The target was the small subunit of nitrite reductase [NAD(P)H] from Pseudomonadota.

Target sequence: MTEWKPICRVDDIPVLGSRRVARPQGLDVAIFRNDSGGVFALLDRCPHKGGPLSQGIVFGTHVACPMHNWTIGLCDGQAAAPDEGCTPKFAVKVEDGVVLLDAQELATVATDLTRPVAGPARRVSVA

Starting nanobody, numbered sequentially along the chain: EVQLVESGGGVVQPGGSLRLSCVASRIIVSESYMAWYRQTPGNQRDWLATILNNGRIVYADSVKGRFTVSRDNAKNTVYLQMNSLRPEDTALYYCRDYNSKYWGQGTLVTVSS

Co-folded model of the target and the binder:
């Protein structure tokens, strides 16, 4: 059974923007809001060089990293072609205007700062 | 003040093509994230594609392979080339500047026989 932790109201998140969620242990989480009512959560770290995705521009179901314009899918944390890599996504639920995140993911994902957490995938199929 | 003017809409048969233009003033399109949206009556505007300031383009799944975005920096203009048009592509098409959040007035595309 998923334990859901209330984080903020949807209205606290700028449309086509984000809010950072600081954790006692681990890297920040970014919560994104698009212009069609979607709410998404990813680790606040671009897979390229670790730039803060929360400072990126949201469009459709993507966010563009501010450092080098890597474009990350909000639904799955995957870099859009031609880039390869991913950043962890966090499960999101919205109830009565309140954004909720999975408490287990908050406690475990990217919480050991001595280990790698996100980065470019090795290219596999380059001809 | 920022102005975005769409043009190129019209009536076209299914399977046909149209090229839409968005001419911008008071912003530089090559330094902006520019996007195309469309809207049918009674619905929200649907995002179609975004061109980033470095020229990278991201498309919605619904239009990949049929629509192509380009821009002409000398004319400060963004284009939407629409091919293989279908009746469901009938809509009012808008361009948008994400930096200033301005919308154009829209250009109507009607796909019917």
């Amino acid at each position: 059974m998923t334990e859901w932790k209330p984080i903020c109201r949807v209205d606290d998140i700028p449309v086509l923007g984000s809010r950072r969620v600081a954790r006692p242990q681990g890297l920040d989480v970014a919560i994104f809001r698009n212009d069609s009512g979607g709410v998404f959560a990813l680790l606040d770290r671009c897979p390229h060089k670790g730039g803060p995705l929360s400072q990126g521009i949201v469009f459709g179901t993507h966010v563009a990293c501010p450092m080098h314009n890597w474009t990350i899918g909000l639904c799955d944390g995957q870099a859009a072609a031609p880039d390869e890599g991913c950043t962890p996504k966090f499960a999101v639920k919205v109830e009565d205007g309140v954004v909720l995140l999975d408490a287990q993911e908050l406690a475990t994902v990217a919480t050991d700062l001595t280990r790698p957490v996100a980065g470019p995938a090795r290219r596999v199929s380059v001809a | 003040e920022v102005q975005l003017v769409e043009s190129g809409g019209g009536v076209v048969q299914p399977g046909g093509s149209l090229r839409l233009s968005c001419v911008a003033s008071r912003i530089i399109v090559s330094e902006s994230y520019m996007a195309w949206y469309r809207q049918t009556p009674g619905n929200q505007r649907d995002w179609l594609a975004t061109i980033l300031n470095n020229g990278r383009i991201v498309y919605a799944d619904s239009v990949k392979g049929r629509f192509t975005v380009s821009r002409d920096n000398a004319k400060n203009t963004v284009y939407l080339q629409m091919n293989s048009l279908r009746p469901e592509d009938t809509a009012l098409y808008y361009c948008r500047d994400y930096n200033s959040k301005y919308w154009g007035q829209g250009t109507l595309v009607t796909v019917s026989s």

All structures and effects here were predicted rather than measured, so real binding may differ.

## Positions 31, 32, 33 and 56

The first variant changed the binder's E to L at position 31, S to H at 32, Y to F at 33 and R to K at 56. In CDR1, E31 and S32 had no lasting contacts, while Y33 rested on target I57, F59 and A64 and hydrogen-bonded to N69. In CDR2, R56 bonded to the target's backbone at N69 and A81 and formed a salt bridge with D83.

Binding was expected to be about the same, so the starting design remained the template. F33 kept the packing and K56 the salt bridge, though both lost the hydrogen bonds. Perhaps the ring and the positive charge mattered most.

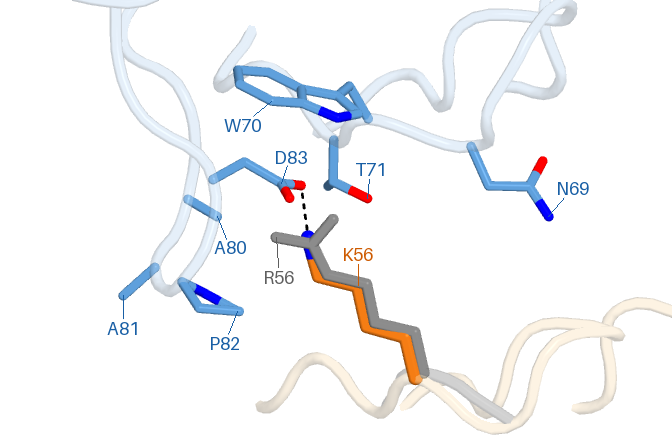
R to K at position 56 near target N69, A81 and D83, with the old side chain gray, the new one orange and target residues blue. In every panel, a dashed line is a polar contact in that particular model; the text counts only contacts that most of the models share.

## Positions 31, 32, 33 and 57

Next came E to L at position 31, S to N at 32, Y to F at 33 and, in CDR2, I to L at 57. Of these binder residues, only Y33 steadily touched the target, at I57, F59, A64 and N69.

This variant was expected to be a much weaker binder and was dropped. It could not be placed reliably on the target. Suspicion fell on binder N32 and L57, both absent from the first variant, but the contacts offered no explanation.

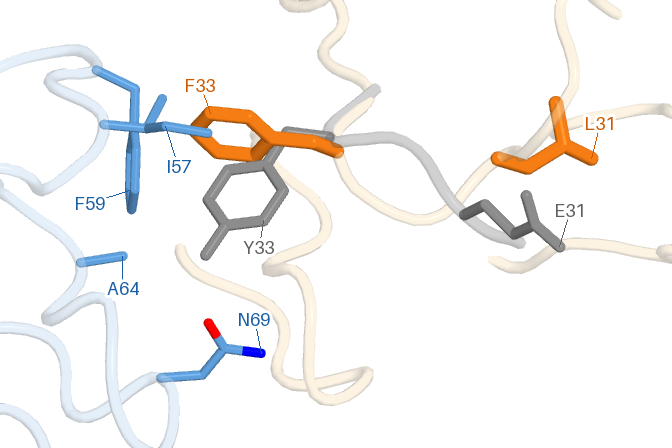
Y to F at position 33 and E to L at 31, overlaid on the template's pose, with target I57, F59, A64 and N69.

## Positions 53, 56, 58 and 96

Here the replacements were N to L at position 53, R to F at 56, V to S at 58 and R to F at 96. In CDR2, N53 hydrogen-bonded to target N69, R56 paired with target D83, and V58 lay against target F59, H62 and T71. In CDR3, R96 paired with target D35.

A much weaker binder was expected, and the template stood. No dependable binding arrangement emerged. Removing both salt bridges and making a hydrophobic contact polar could explain that, although no replacement could be blamed alone.

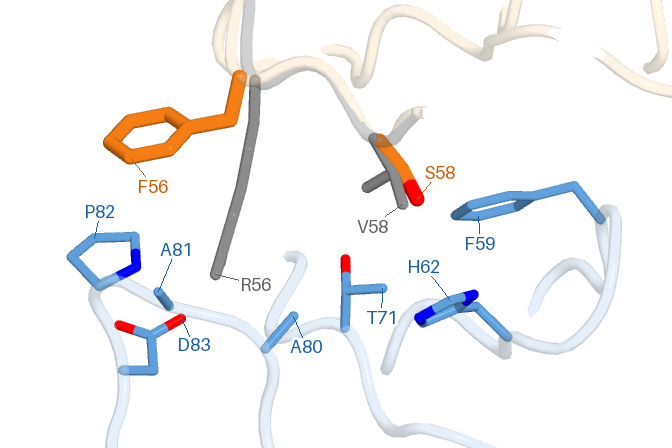
R to F at position 56 and V to S at 58, overlaid on the template's pose near target F59, H62 and D83.

## Positions 33, 54, 56 and 96

Another variant combined Y to L at position 33, N to Y at 54, R to K at 56 and R to F at 96. Binder Y33 covered target I57, F59 and A64, N54 in CDR2 touched target N69, and the arginines paired with target D83 and D35.

It was expected to be neither stronger nor weaker, and was set aside. L33 reached only target I57, while binder L52 lost target F59 and binder V58 lost target T71. However, Y54 bonded to the target's N69 backbone, F96 met target L16, and K56 kept its salt bridge while engaging target A80, A81 and P82. Gains may have balanced losses.

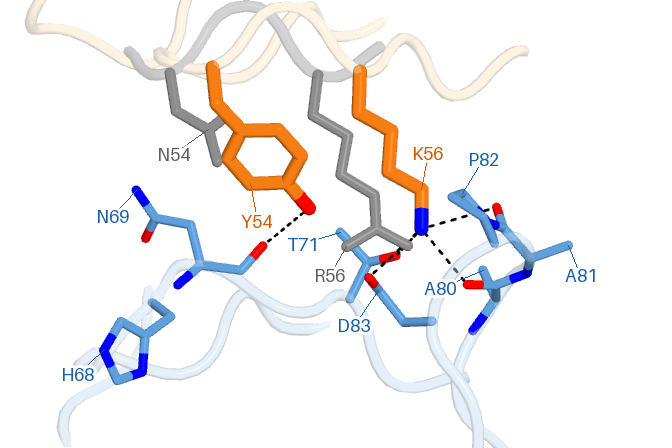
R to K at position 56 and N to Y at 54, near target N69, A80, A81 and D83.

## Position 58

Then came V to F at position 58 alone, where the binder's valine touched target F59, H62 and T71.

The variant was expected to be a stronger binder and became the template. F58 kept those partners and added target A80, suggesting that the larger ring filled this surface better. The gain came even though binder L52 lost contact with target N69 and binder R96 lost its salt bridge.

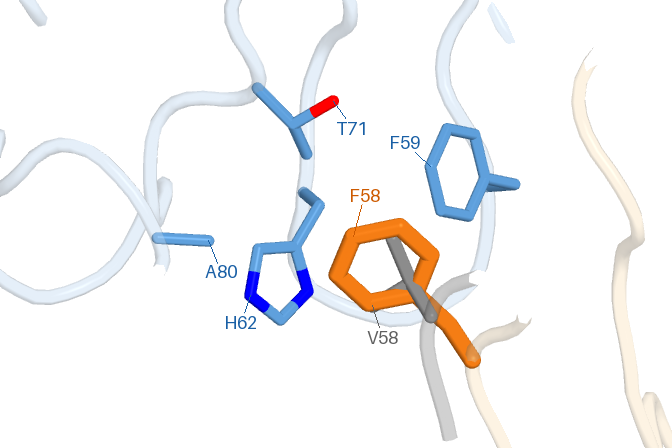
V to F at position 58, beside target F59, H62, T71 and A80.

## Position 33

On this template, Y to F at position 33 removed the hydroxyl from a residue that touched target I57, F59, A64 and N69 and hydrogen-bonded to N69.

Expected binding hardly moved, and tyrosine stayed. Phenylalanine preserved the packing without the hydrogen bond, while binder R96 regained its salt bridge to target D35. The hydroxyl appeared dispensable.

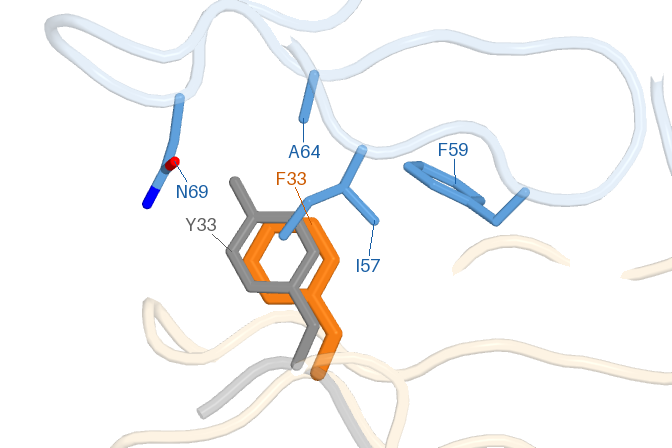
Y to F at position 33, beside target I57, F59, A64 and N69.

## Position 96

In CDR3, the next replacement was R to Y at position 96. The template's arginine only grazed target L16.

A stronger binder was expected, so Y96 was carried forward. Yet the tyrosine made no persistent contact with the target, leaving the gain unexplained.

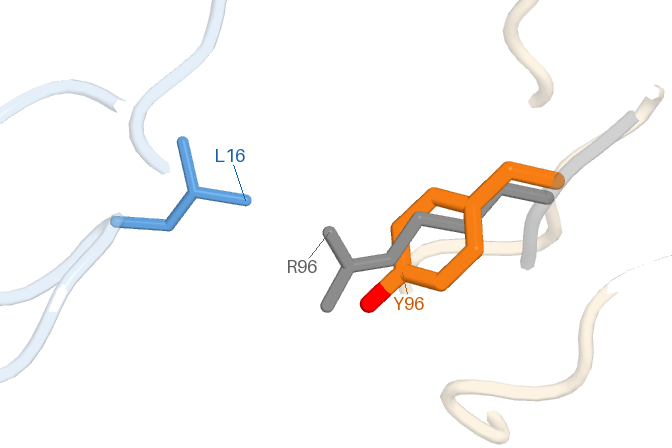
R to Y at position 96, with target L16.

## Position 98

Further along CDR3 came Y to F at position 98, whose ring lay against target I57 and F59.

This was expected to be an equally strong binder, and the template kept Y98. Phenylalanine touched the same residues, so the ring probably did the work.

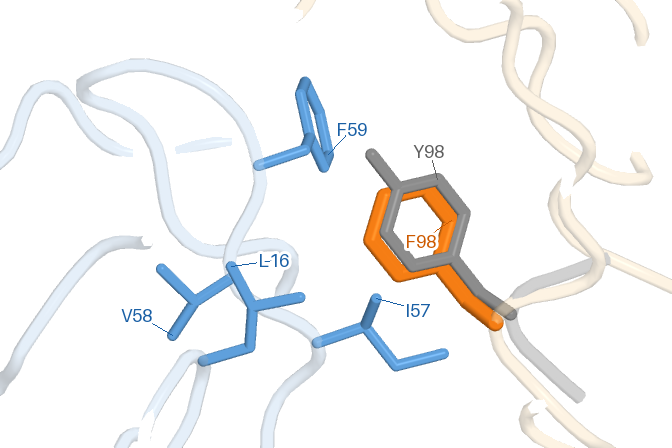
Y to F at position 98, near target L16, I57 and F59.

## Position 33 alongside Y96

Y to F at position 33 returned, now with binder Y96 present. Y33 still sat against target I57, F59, A64 and N69, hydrogen-bonding to the last.

Again, no real change in binding was expected, and the template held. The packing survived the loss of the hydrogen bond, reinforcing the idea that this contact was mainly hydrophobic.

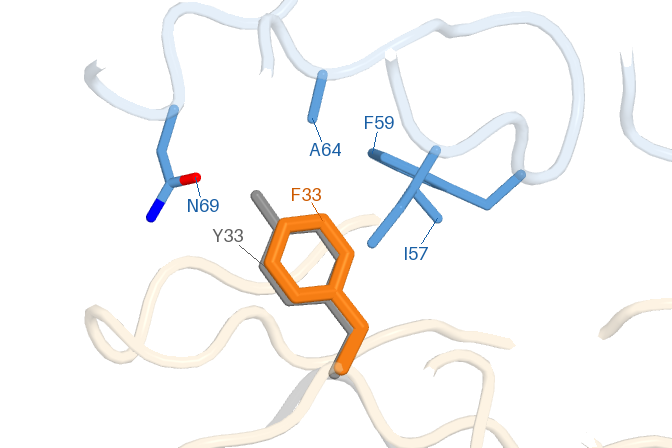
Y to F at position 33, with target I57, F59, A64 and N69.

## Positions 52, 54, 56 and 99

This variant carried L to F at position 52, N to R at 54, R to L at 56 and N to G at 99. Binder L52 leaned on target F59, while N54 and CDR3's N99 brushed target N69 and I57, respectively. R56 held target D83 and the backbone of A80 and A81.

The result was expected to be a far weaker binder and was discarded. Its position on the target was uncertain. Leucine could supply neither arginine's charge nor its hydrogen bonds, a plausible cause, though the other replacements may have contributed.

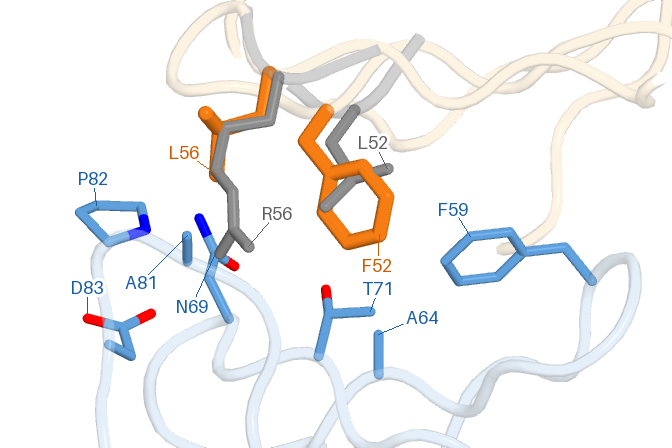
R to L at position 56 and L to F at 52, near target F59, A81 and D83.

## Positions 33, 52, 56 and 58

Next were Y to R at position 33, L to V at 52, R to I at 56 and F to D at 58. Binder Y33, L52 and F58 clustered around target F59, and R56 paired with target D83.

Expected binding was far weaker, leaving the template unchanged. No trustworthy complex was predicted. Charged side chains probably suited the hydrophobic patch poorly, and the charge facing D83 had gone too.

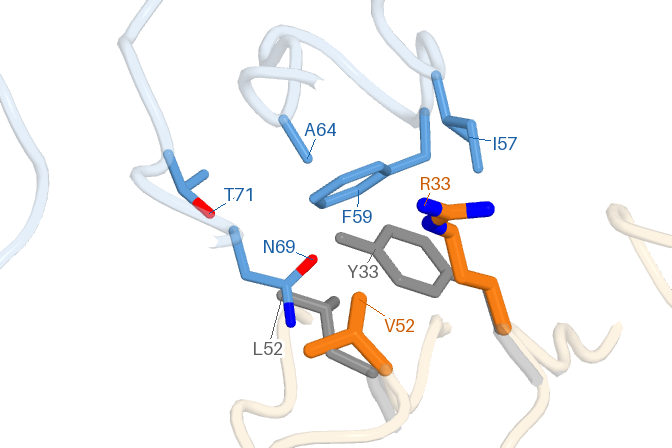
Y to R at position 33 and L to V at 52, overlaid on the template's pose near target I57, F59 and N69.

## Positions 33, 52, 53 and 54

Here Y to F at position 33 joined L to I at 52, N to P at 53 and N to D at 54. Binder Y33 and L52 touched target F59. Y33 and N53 hydrogen-bonded to target N69, which N54 only skimmed.

This variant was expected to be a stronger binder, and all four replacements entered the template. F33 and I52 preserved the packing, P53 scarcely reached N69, and D54 had no stable contact. Binder R56 newly rested against target P82. Proline restricts the backbone, so CDR2 may have settled into a better shape, but no single replacement could be credited.

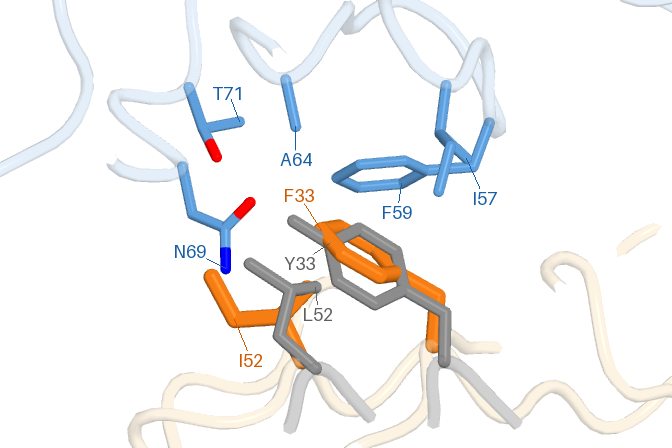
Y to F at position 33 and L to I at 52, near target I57, F59, A64 and N69.

## Proline at position 50

At the start of CDR2, T to P at position 50 replaced a small residue touching target F59.

A binder of similar strength was expected, and threonine remained. Proline made the same contact, suggesting that a compact side chain sufficed.

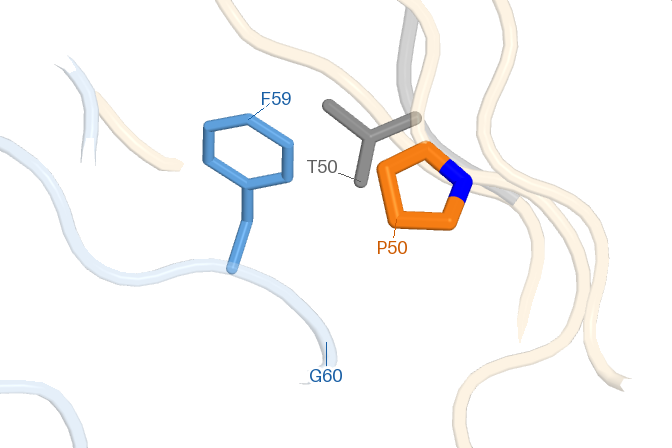
T to P at position 50, beside target F59 and G60.

## Position 56

R to I at position 56 then came alone. The arginine bonded to the target's A80 and A81 backbone, lay against P82 and paired with D83.

The variant was expected to be a much weaker binder, so R56 stayed. Isoleucine retained only the P82 contact. Since lysine had been tolerated in earlier combinations, a long, positively charged side chain seemed to be the requirement.

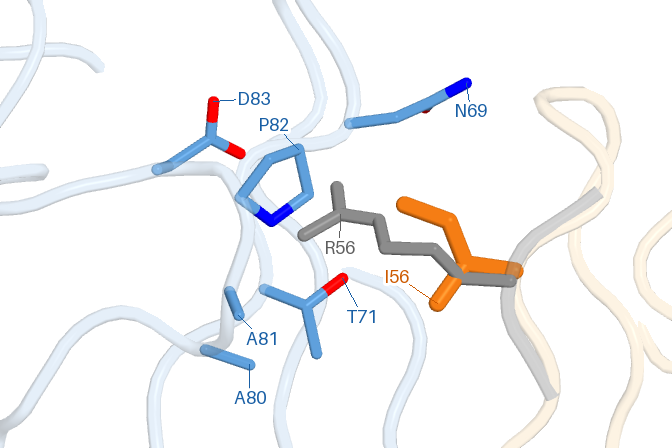
R to I at position 56, near target A80, A81, P82 and D83.

## Histidine at position 50

With T to H at position 50, the binder's threonine against target F59 changed again.

This time a far weaker binder was expected, and the template kept T50. The variant found no reliable placement. Given that proline had fitted, histidine was probably too bulky for the space.

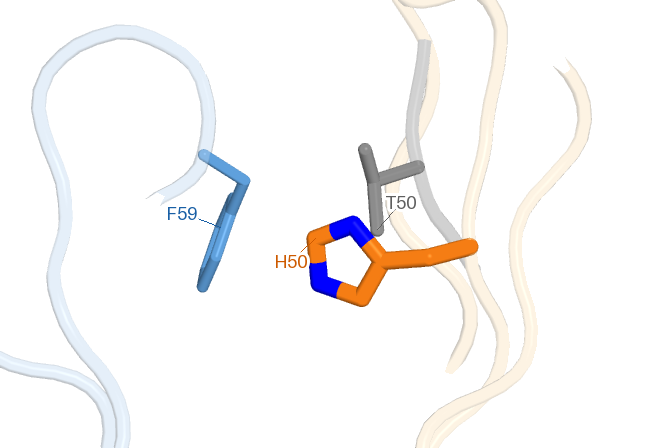
T to H at position 50, beside target F59.

## Position 58 revisited

F to V at position 58 restored the binder's original residue where the ring had covered target F59, H62, T71 and A80.

The reversal was expected to give a much weaker binder and was not kept. Valine reached only F59 and H62. Although framework W47 gained contact with target F59, binder R56 lost its hydrogen bonds to the target's backbone. The ring may therefore have both covered the surface and steadied the arginine.

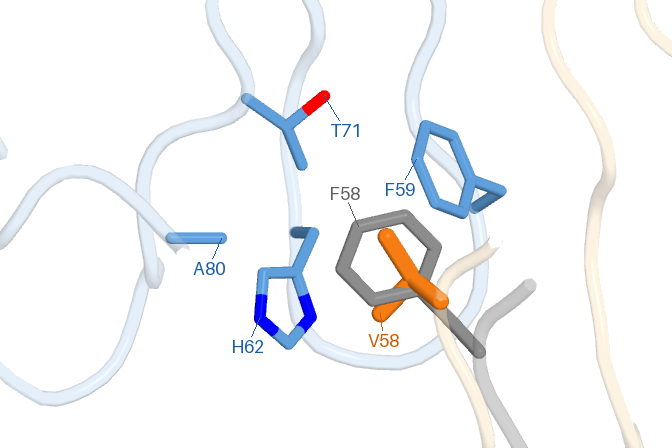
F to V at position 58, beside target F59, H62, T71 and A80.

## The resulting design

The best design overall: EVQLVESGGGVVQPGGSLRLSCVASRIIVSESFMAWYRQTPGNQRDWLATIIPDGRIFYADSVKGRFTVSRDNAKNTVYLQMNSLRPEDTALYYCYDYNSKYWGQGTLVTVSS

It carried F33, I52, P53, D54, F58 and Y96, and was expected to be a much stronger binder than the starting nanobody, with a confidently predicted interface.

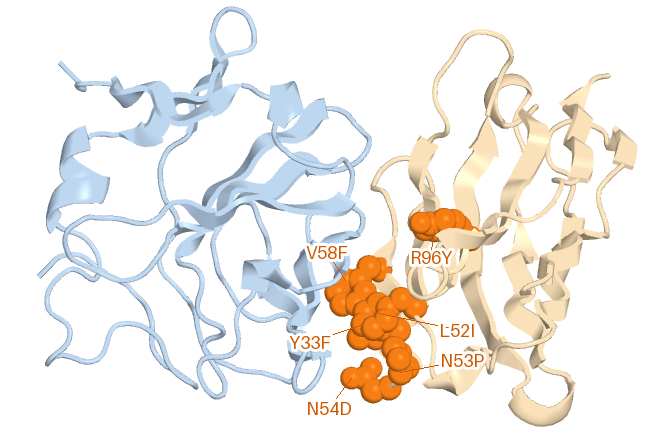
The final complex, with the target pale blue, the binder pale orange and side chains differing from the start as orange spheres.

So what did this target want? The predictions favored hydrophobic packing around target F59, with aromatic rings at binder positions 33 and 98, where hydroxyls seemed optional, isoleucine or leucine at 52, and phenylalanine over valine at 58. They also favored a compact residue at 50 and a long, positive side chain at 56, reaching target D83 and the nearby backbone. In the framework, Y37 hydrogen-bonded to target D35 and W47 touched target G60. Tyrosine was preferred to arginine at 96 for no visible reason.

The predictions argued against removing the charge at 56, shrinking the ring at 58 or crowding position 50. Less certainly, since those replacements came only in combination, they also discouraged charges at 33 and 58, beside the target's hydrophobic patch.